How does a small helical protein settle onto a surface where acidic, basic and oily side chains lie side by side, many of them on loops? Covering an oily patch frees it from water, but covering a charge has a cost unless a partner is supplied. That is the problem posed by our site on peptide methionine sulfoxide reductase MsrB.

Here is the target: MEKVVKSEAEWRAQLSPEEFSVLREAGTERPFTGEYVDTKTEGVYSCRACGAELFRSDTKFESHCGWPSFFEPSESEAVRLIEDRSHGMVRTEVRCARCDSHLGHVFHGEGYATPTDDRYCINSISLRLEPKV

And here is our starting minibinder, 91 residues long: QSLSEKYGNAYDEPESEKAEKQLKKLYEELSKKDKLTEEDLKIFKKYYEEFKEMLEEMDKMSPEDKEKFIKKNRKLIVLFRDFIQYYESLQ

A model of the two together, with the target as the first chain:
């Protein structure tokens, strides 16, 4: 897998302020405001920063948490999982494996009726939907 | 006060179910607001600190006890996870 490596100045020139804040500075968009929270369009979700495929629409499920949720990435190597100890707890941050952009977090074992019972809780602004033709 | 006393048994209605209903209602109300009032922040801080205490005590448990605790308190844990995500979105 070819990595995309750019300076933060290069990313800032490419991305809007809102995109940069989430993708490069690990911000979180407000719940229920994101473009893809309720989206049911068939297709693939790519990284907003680098265009790498991250999630398929058939792994998207309704979690009612306020962010688009997926039960698995397109491939295990599409994302990088990192321990996050912010807020005095342990969470698992999800980043794009190709460009290291922040996507969101994944939670395990919540009792959802999905094949994996994982919830990749992803910022809409970190994604770009490519609809199936 | 032990975690069991604070959060109760997830299978019974008493303290665990009451806390779950209160937190769900709070999350739904707060997530719709552009800005939180001083009273909103006080209530949020109370639940946030209780959640942190719960997680800290859970991390001290054996793997078997932790799994048992999570199963009993699953809905409450999900709500707290969403609460933390919401808090981050305010920053």
């Amino acid at each position: 897998m070819e990595k995309v490596v750019k300076s933060e100045a290069e990313w800032r020139a490419q991305l809007s302020p809102e995109e940069f804040s989430v993708l490069r500075e690990a911000g979180t968009e407000r719940p229920f405001t994101g473009e893809y929270v309720d989206t049911k369009t068939e297709g693939v979700y790519s990284c907003r920063a680098c265009g790498a495929e991250l999630f398929r629409s058939d792994t998207k499920f309704e979690s009612h948490c306020g962010w688009p949720s997926f039960f698995e990435p397109s491939e295990s190597e599409a994302v990088r999982l990192i321990e996050d100890r912010s807020h005095g707890m342990v969470r698992t941050e999800v980043r794009c494996a190709r460009c290291d952009s922040h996507l969101g977090h994944v939670f395990h074992g919540e009792g959802y009726a999905t094949p994996t019972d994982d919830r990749y809780c992803i910022n809409s602004i970190s994604l770009r939907l490519e609809p199936k033709v | 006060q032990s975690l069991s006393e604070k959060y109760g048994n997830a299978y019974d209605e008493p303290e665990s179910e009451k806390a779950e209903k209160q937190l769900k209602k709070l999350y739904e109300e707060l997530s719709k607001k552009d800005k939180l009032t001083e009273e909103d922040l006080k209530i949020f801080k109370k639940y946030y600190e209780e959640f942190k205490e719960m997680l800290e005590e859970m991390d001290k448990m054996s793997p078997e006890d932790k799994e048992k605790f999570i199963k009993k308190n699953r809905k409450l844990i999900v709500l707290f996870r969403d609460f933390i995500q919401y808090y981050e979105s305010l920053q």

Every structure is computed, and every outcome comes from comparing predicted interfaces, with nothing measured. Each step mutates the best design so far, which we call the baseline.

We begin with K52S, and predicted binding is unchanged. Lys52, on the binder's third helix, only grazes the target's His87 and Gly88, and serine just brushes His87 and Met89. There seems to be little to lose or gain, and we keep lysine.

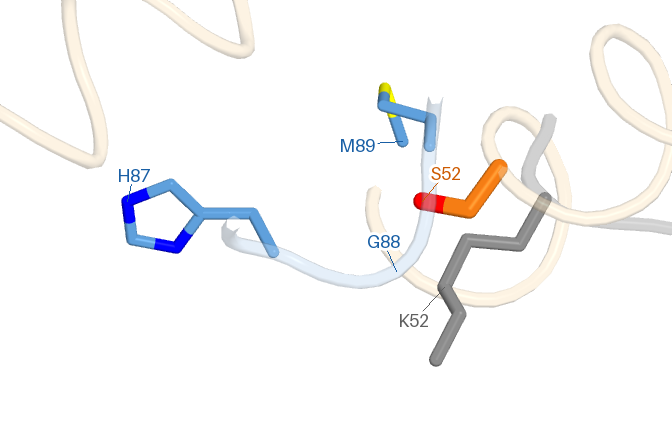
K52S, with the old side chain in gray, the new in orange, and target residues His87, Gly88 and Met89 in blue. The close-ups each come from a single predicted structure, whose polar contacts are dashed; only those that persist from model to model count as bonds in the text.

Next comes L55N, which ranks higher and becomes the baseline. Leucine, also on the third helix, rests against the target's Met89, whereas the polar asparagine hardly reaches it. That lighter contact does not explain the gain.

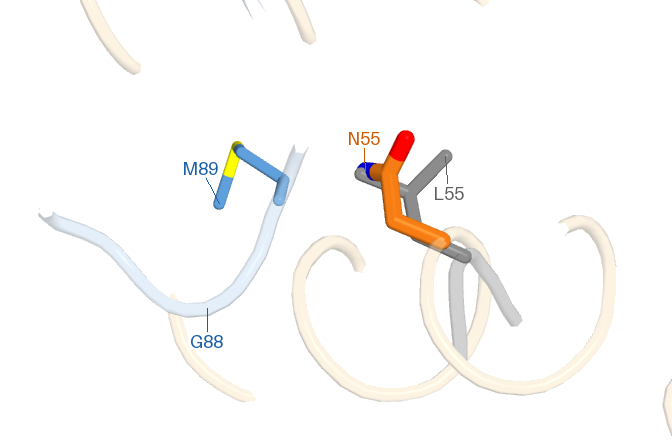
L55N beside the target's Gly88 and Met89.

Moving to the fourth helix, we try R81E, and the modelled interaction gets weaker. Arginine lies against the target's Phe107 and forms a salt bridge with its Glu110. Glutamate keeps the ring contact but puts acid beside acid, a plausible source of the loss. Arginine stays.

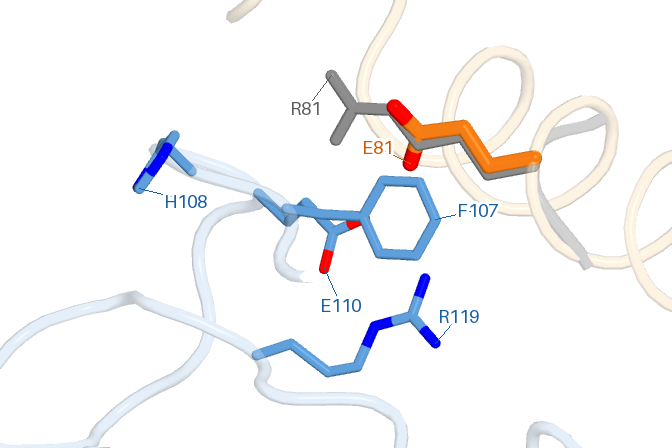
R81E with the target's Phe107, Glu110 and Arg119.

Now pair R81E with I84E, and the design ranks far lower. The binder's Glu81 again sits near the target's Glu110, although it now bridges to Arg119. At binder position 84, isoleucine against the target's Met89 gives way to a charged side chain against Met89 and Arg91. Acid on a greasy methionine may add to the penalty, but we never see I84E alone. Both mutations are dropped.

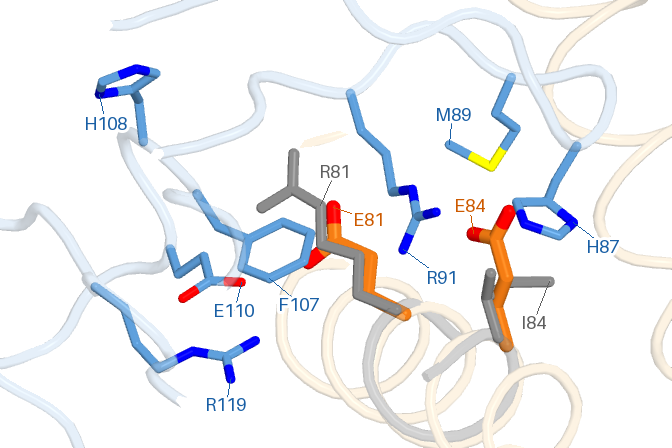
R81E and I84E among target residues Met89, Arg91, Phe107, Glu110 and Arg119.

With S31A and Y86F together, predicted affinity increases, and both are carried forward. On the second helix, Ser31 touches the target's Pro31, while alanine meets Phe32. On the fourth, phenylalanine keeps tyrosine's contacts with the target's Arg30 and Pro31 but leaves Trp67. Elsewhere, new hydrogen bonds link the binder's Lys24 to the backbone of target His64, and the backbone of binder Lys33 and Asp34 to Arg30. Shedding hydroxyls may suit this proline and phenylalanine patch, though we cannot credit either mutation separately.

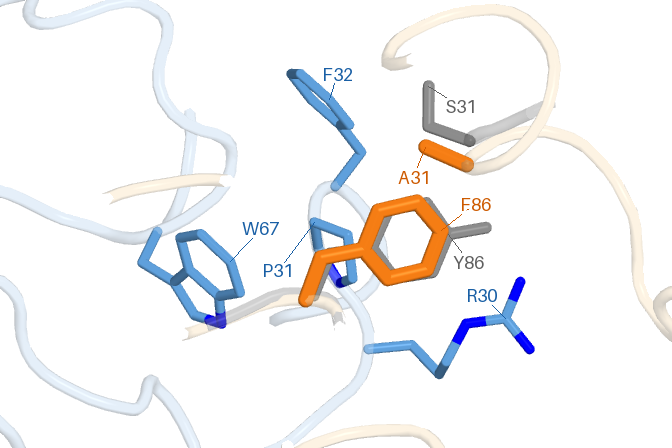
S31A and Y86F near the target's Arg30, Pro31, Phe32 and Trp67.

On this baseline we repeat R81E, and the ranking hardly moves. The Phe107 contact survives, but the salt bridge to target Glu110 again becomes a meeting of like charges, and a hydrogen bond to the backbone of target His108 disappears. The contacts do not tell us why this is now tolerated; the cost apparently depends on context. We retain arginine.

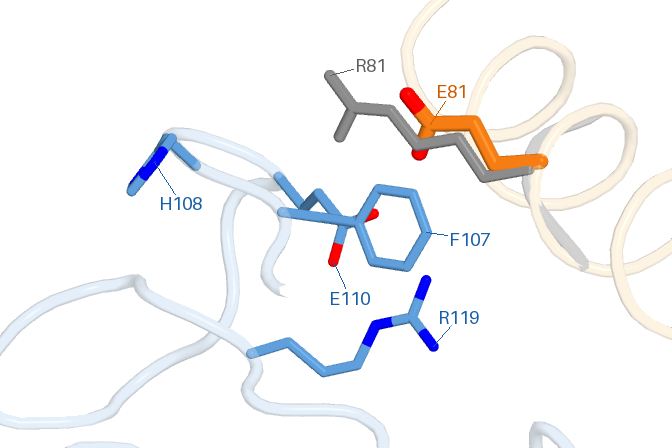
R81E with target residues Phe107, His108 and Glu110.

S89D, near the end of the fourth helix, sharply reduces predicted binding. Serine fits against the target's Thr28 and Arg30; aspartate hydrogen bonds to Thr28 but leaves Arg30. Contacts shift further away too: the second helix gains some, while binder Lys24 and Tyr48 lose hydrogen bonds to target His64 and His87. Perhaps a carboxylate cannot fit here without unsettling the binder, and serine stays.

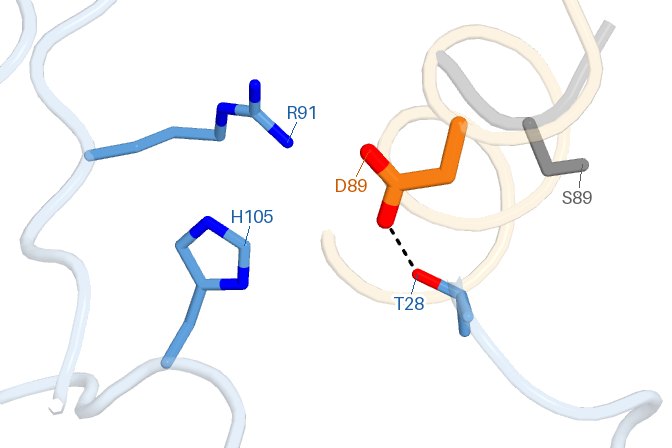
S89D, with the old binder laid onto the new pose, near target residues Thr28, Arg91 and His105.

Q85M leaves predicted affinity where it is. Glutamine sits against the target's Trp67 and Phe107 and hydrogen bonds to Arg91. Methionine keeps the aromatic contacts, gives up that bond and reaches Cys121. It looks like an even trade of polar for nonpolar contact, and the baseline stands.

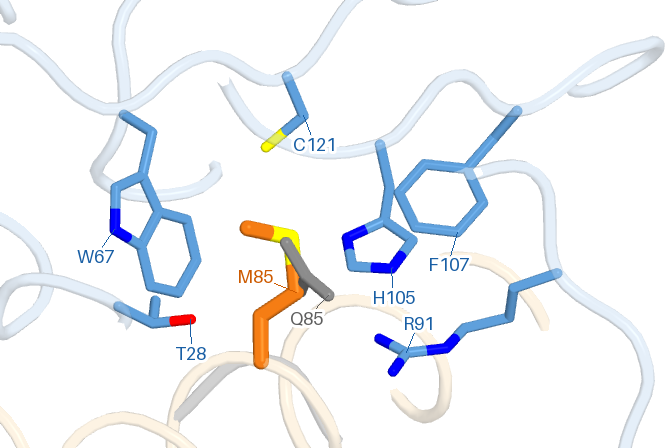
Q85M amid the target's Trp67, Arg91, Phe107 and Cys121.

In a binder loop, D34N ranks about the same and is set aside. Aspartate hydrogen bonds through its backbone to the target's Arg30, which asparagine merely skims. That bond seems to contribute little.

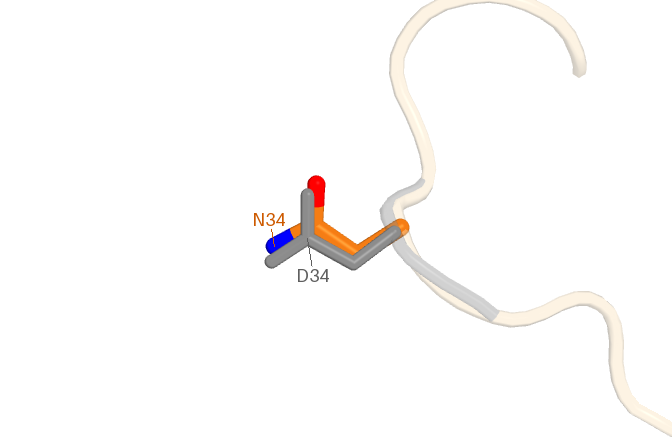
D34N, with no target residue close enough to draw.

With I84V, the modelled interaction holds steady. Valine is a carbon shorter, yet it touches the target's His87 and Met89 just as isoleucine does. Either branched, oily side chain appears adequate, and we continue with isoleucine.

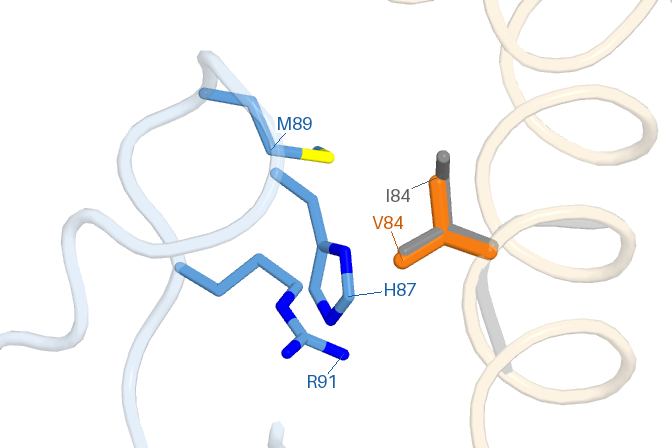
I84V beside the target's His87, Met89 and Arg91.

Then comes L79V, and predicted binding is improved, giving us a new baseline. Neither side chain at this fourth-helix position makes lasting contact with the target, and the binder's Arg81 even loses its hydrogen bond to the backbone of target His108. An indirect effect on how the helix sits is conceivable, but the contacts offer no explanation.

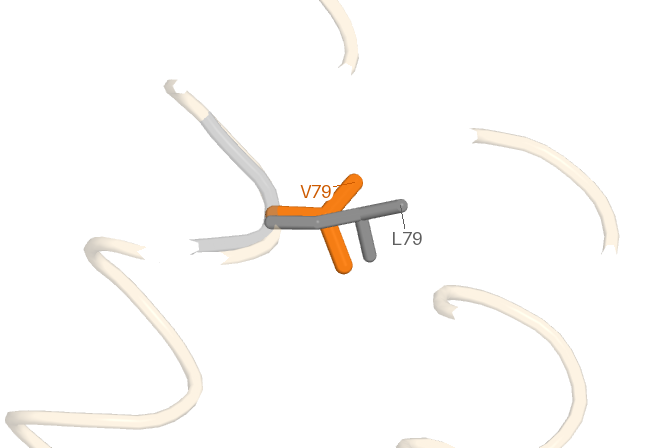
L79V, with no target residue near enough to appear.

Combining R81W with L90V makes no real difference to the ranking, so neither is kept. Tryptophan gives up the salt bridge with target Glu110 and spreads over Met89, Arg91 and Phe107, while the binder's Ile84 loses touch with His87 and Met89. Valine, like leucine, leans on the target's Arg30. The broad ring's new contacts may offset the losses.

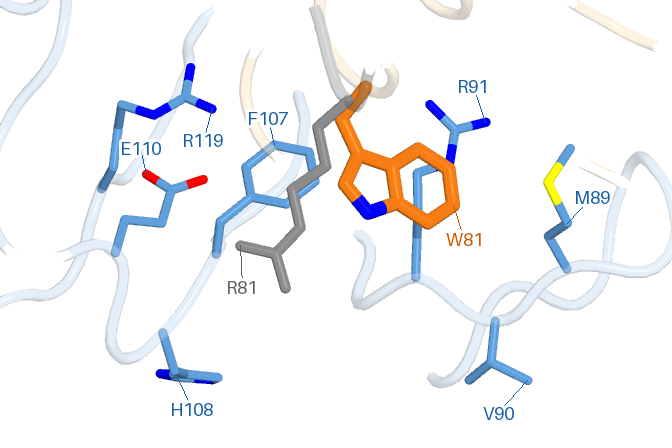
R81W among target residues Met89, Arg91, Phe107 and Glu110.

Under V78D, predicted affinity decreases steeply. Valine, on the fourth helix, lies against the target's Glu110, and aspartate brings a negative charge to that same spot. Repulsion is the likely cause, and a new hydrogen bond from binder Arg74 to the Glu110 backbone does not make up for it. We keep valine.

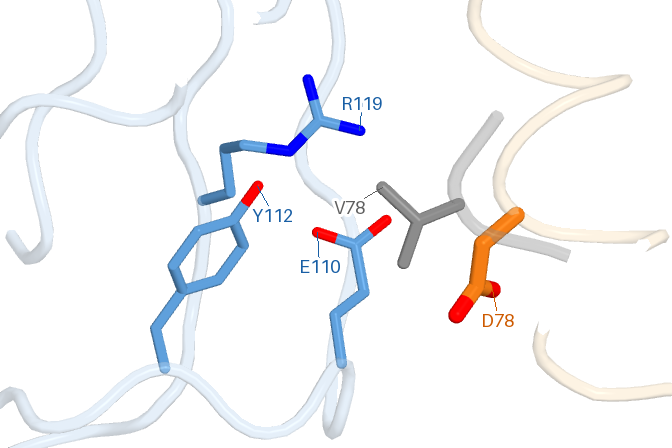
V78D with the target's Glu110, Tyr112 and Arg119.

Back on the third helix, F51Y ranks level with the baseline and is not adopted. Both rings rest on the target's Met89, and the extra hydroxyl finds no evident partner.

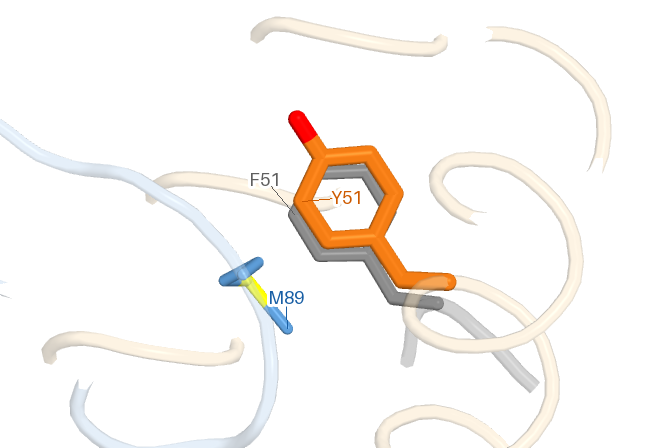
F51Y next to the target's Met89.

Predicted binding is also unchanged by L90M. Leucine touches the target's Arg30, while the more flexible methionine makes no consistent contact. This contact near the binder's tip looks dispensable, though leucine remains.

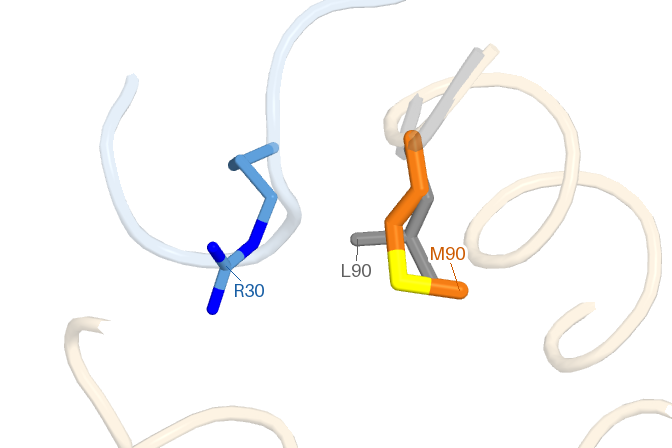
L90M near the target's Arg30.

K24R leaves the modelled interaction about as strong as before. Lysine hydrogen bonds to the backbone of target His64, whereas arginine only brushes His64 and Cys65. We have an apparently optional bond here, and the baseline keeps its lysine.

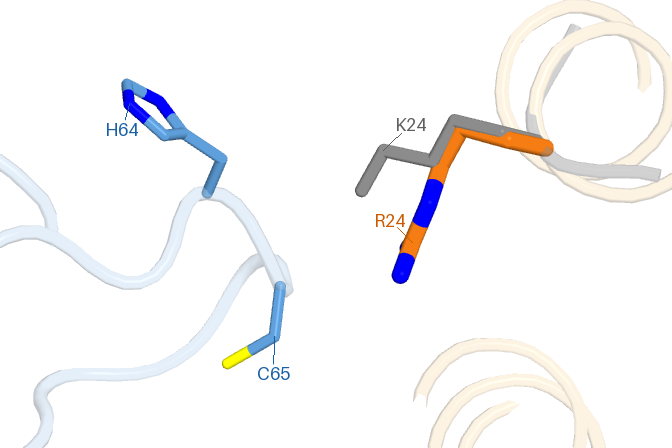
K24R beside target residues His64 and Cys65.

For D82S, predicted affinity stays much the same. Aspartate, on the fourth helix, contacts the target's Cys65 and forms a salt bridge with Arg119; serine scarcely reaches Cys65 and Trp67. A salt bridge may only just repay the cost of taking its charges out of water, which could be the case here. Aspartate is retained.

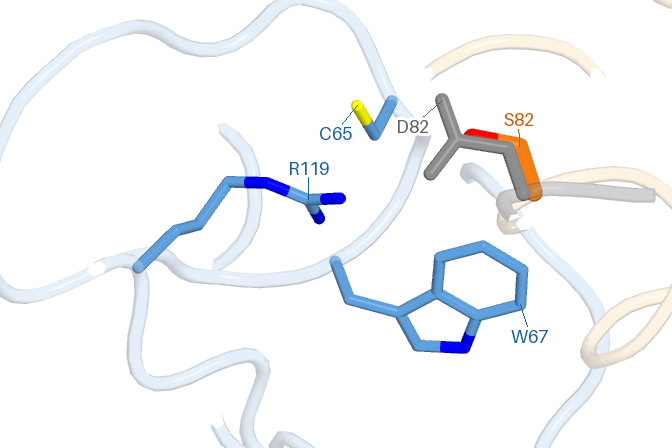
D82S with the target's Cys65, Trp67 and Arg119.

E88P ranks lower and is rejected. Glutamate hydrogen bonds to the target's Thr28 and His87 and pairs with Arg91, despite the target's Asp84 nearby. Proline keeps only the packing against His87. It also lacks the backbone hydrogen that a helix uses, so both lost polar contacts and helix strain could contribute.

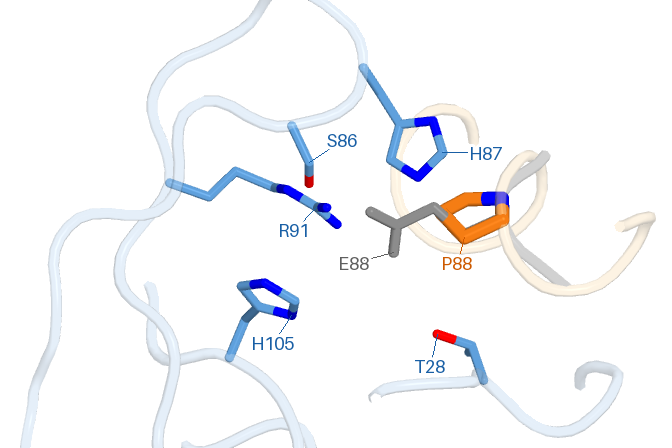
E88P among the target's Thr28, His87 and Arg91.

Our best design overall therefore carries S31A, L55N, L79V and Y86F. It ranks far higher than the start, and its interface is predicted with confidence.

Here is its sequence: QSLSEKYGNAYDEPESEKAEKQLKKLYEELAKKDKLTEEDLKIFKKYYEEFKEMNEEMDKMSPEDKEKFIKKNRKLIVVFRDFIQFYESLQ

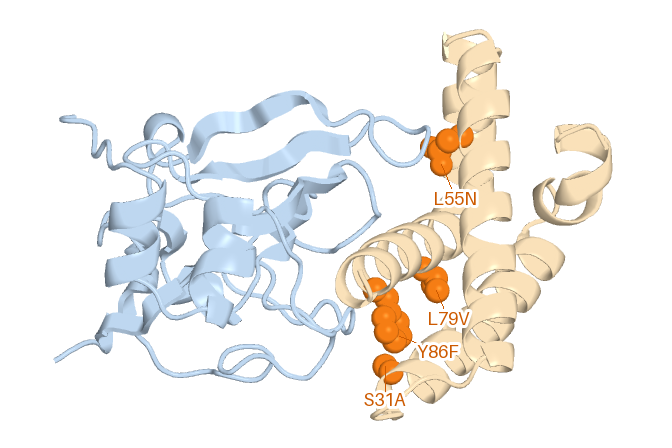
The whole final complex, with the target pale blue, the binder pale orange, and side chains that differ from the start as orange spheres.

So what does this target want? The predictions favor a binder whose fourth helix carries most of the interface. There, they favor glutamate over proline at 88, facing the target's Thr28, His87 and Arg91; a small, neutral serine at 89; an uncharged valine at 78, against target Glu110; and a branched hydrophobe at 84. Position 85 covers the target's Trp67 and Phe107 with either glutamine or methionine. Arginine suits position 81, although neither its salt bridge nor that of binder Asp82 appears essential.

On the flanks, binder Tyr27 meets the target's Pro31 and Phe32, a patch where the predictions prefer Ala31 and Phe86 as a pair, and an aromatic ring at 51 covers target Met89. They also prefer the binder's Asn55 and Val79, for reasons the contacts leave open. What they advise against is proline at 88 and misplaced acid along the fourth helix: aspartate at 78 or 89, glutamates at 81 and 84 together, and, in some backgrounds, glutamate at 81 alone.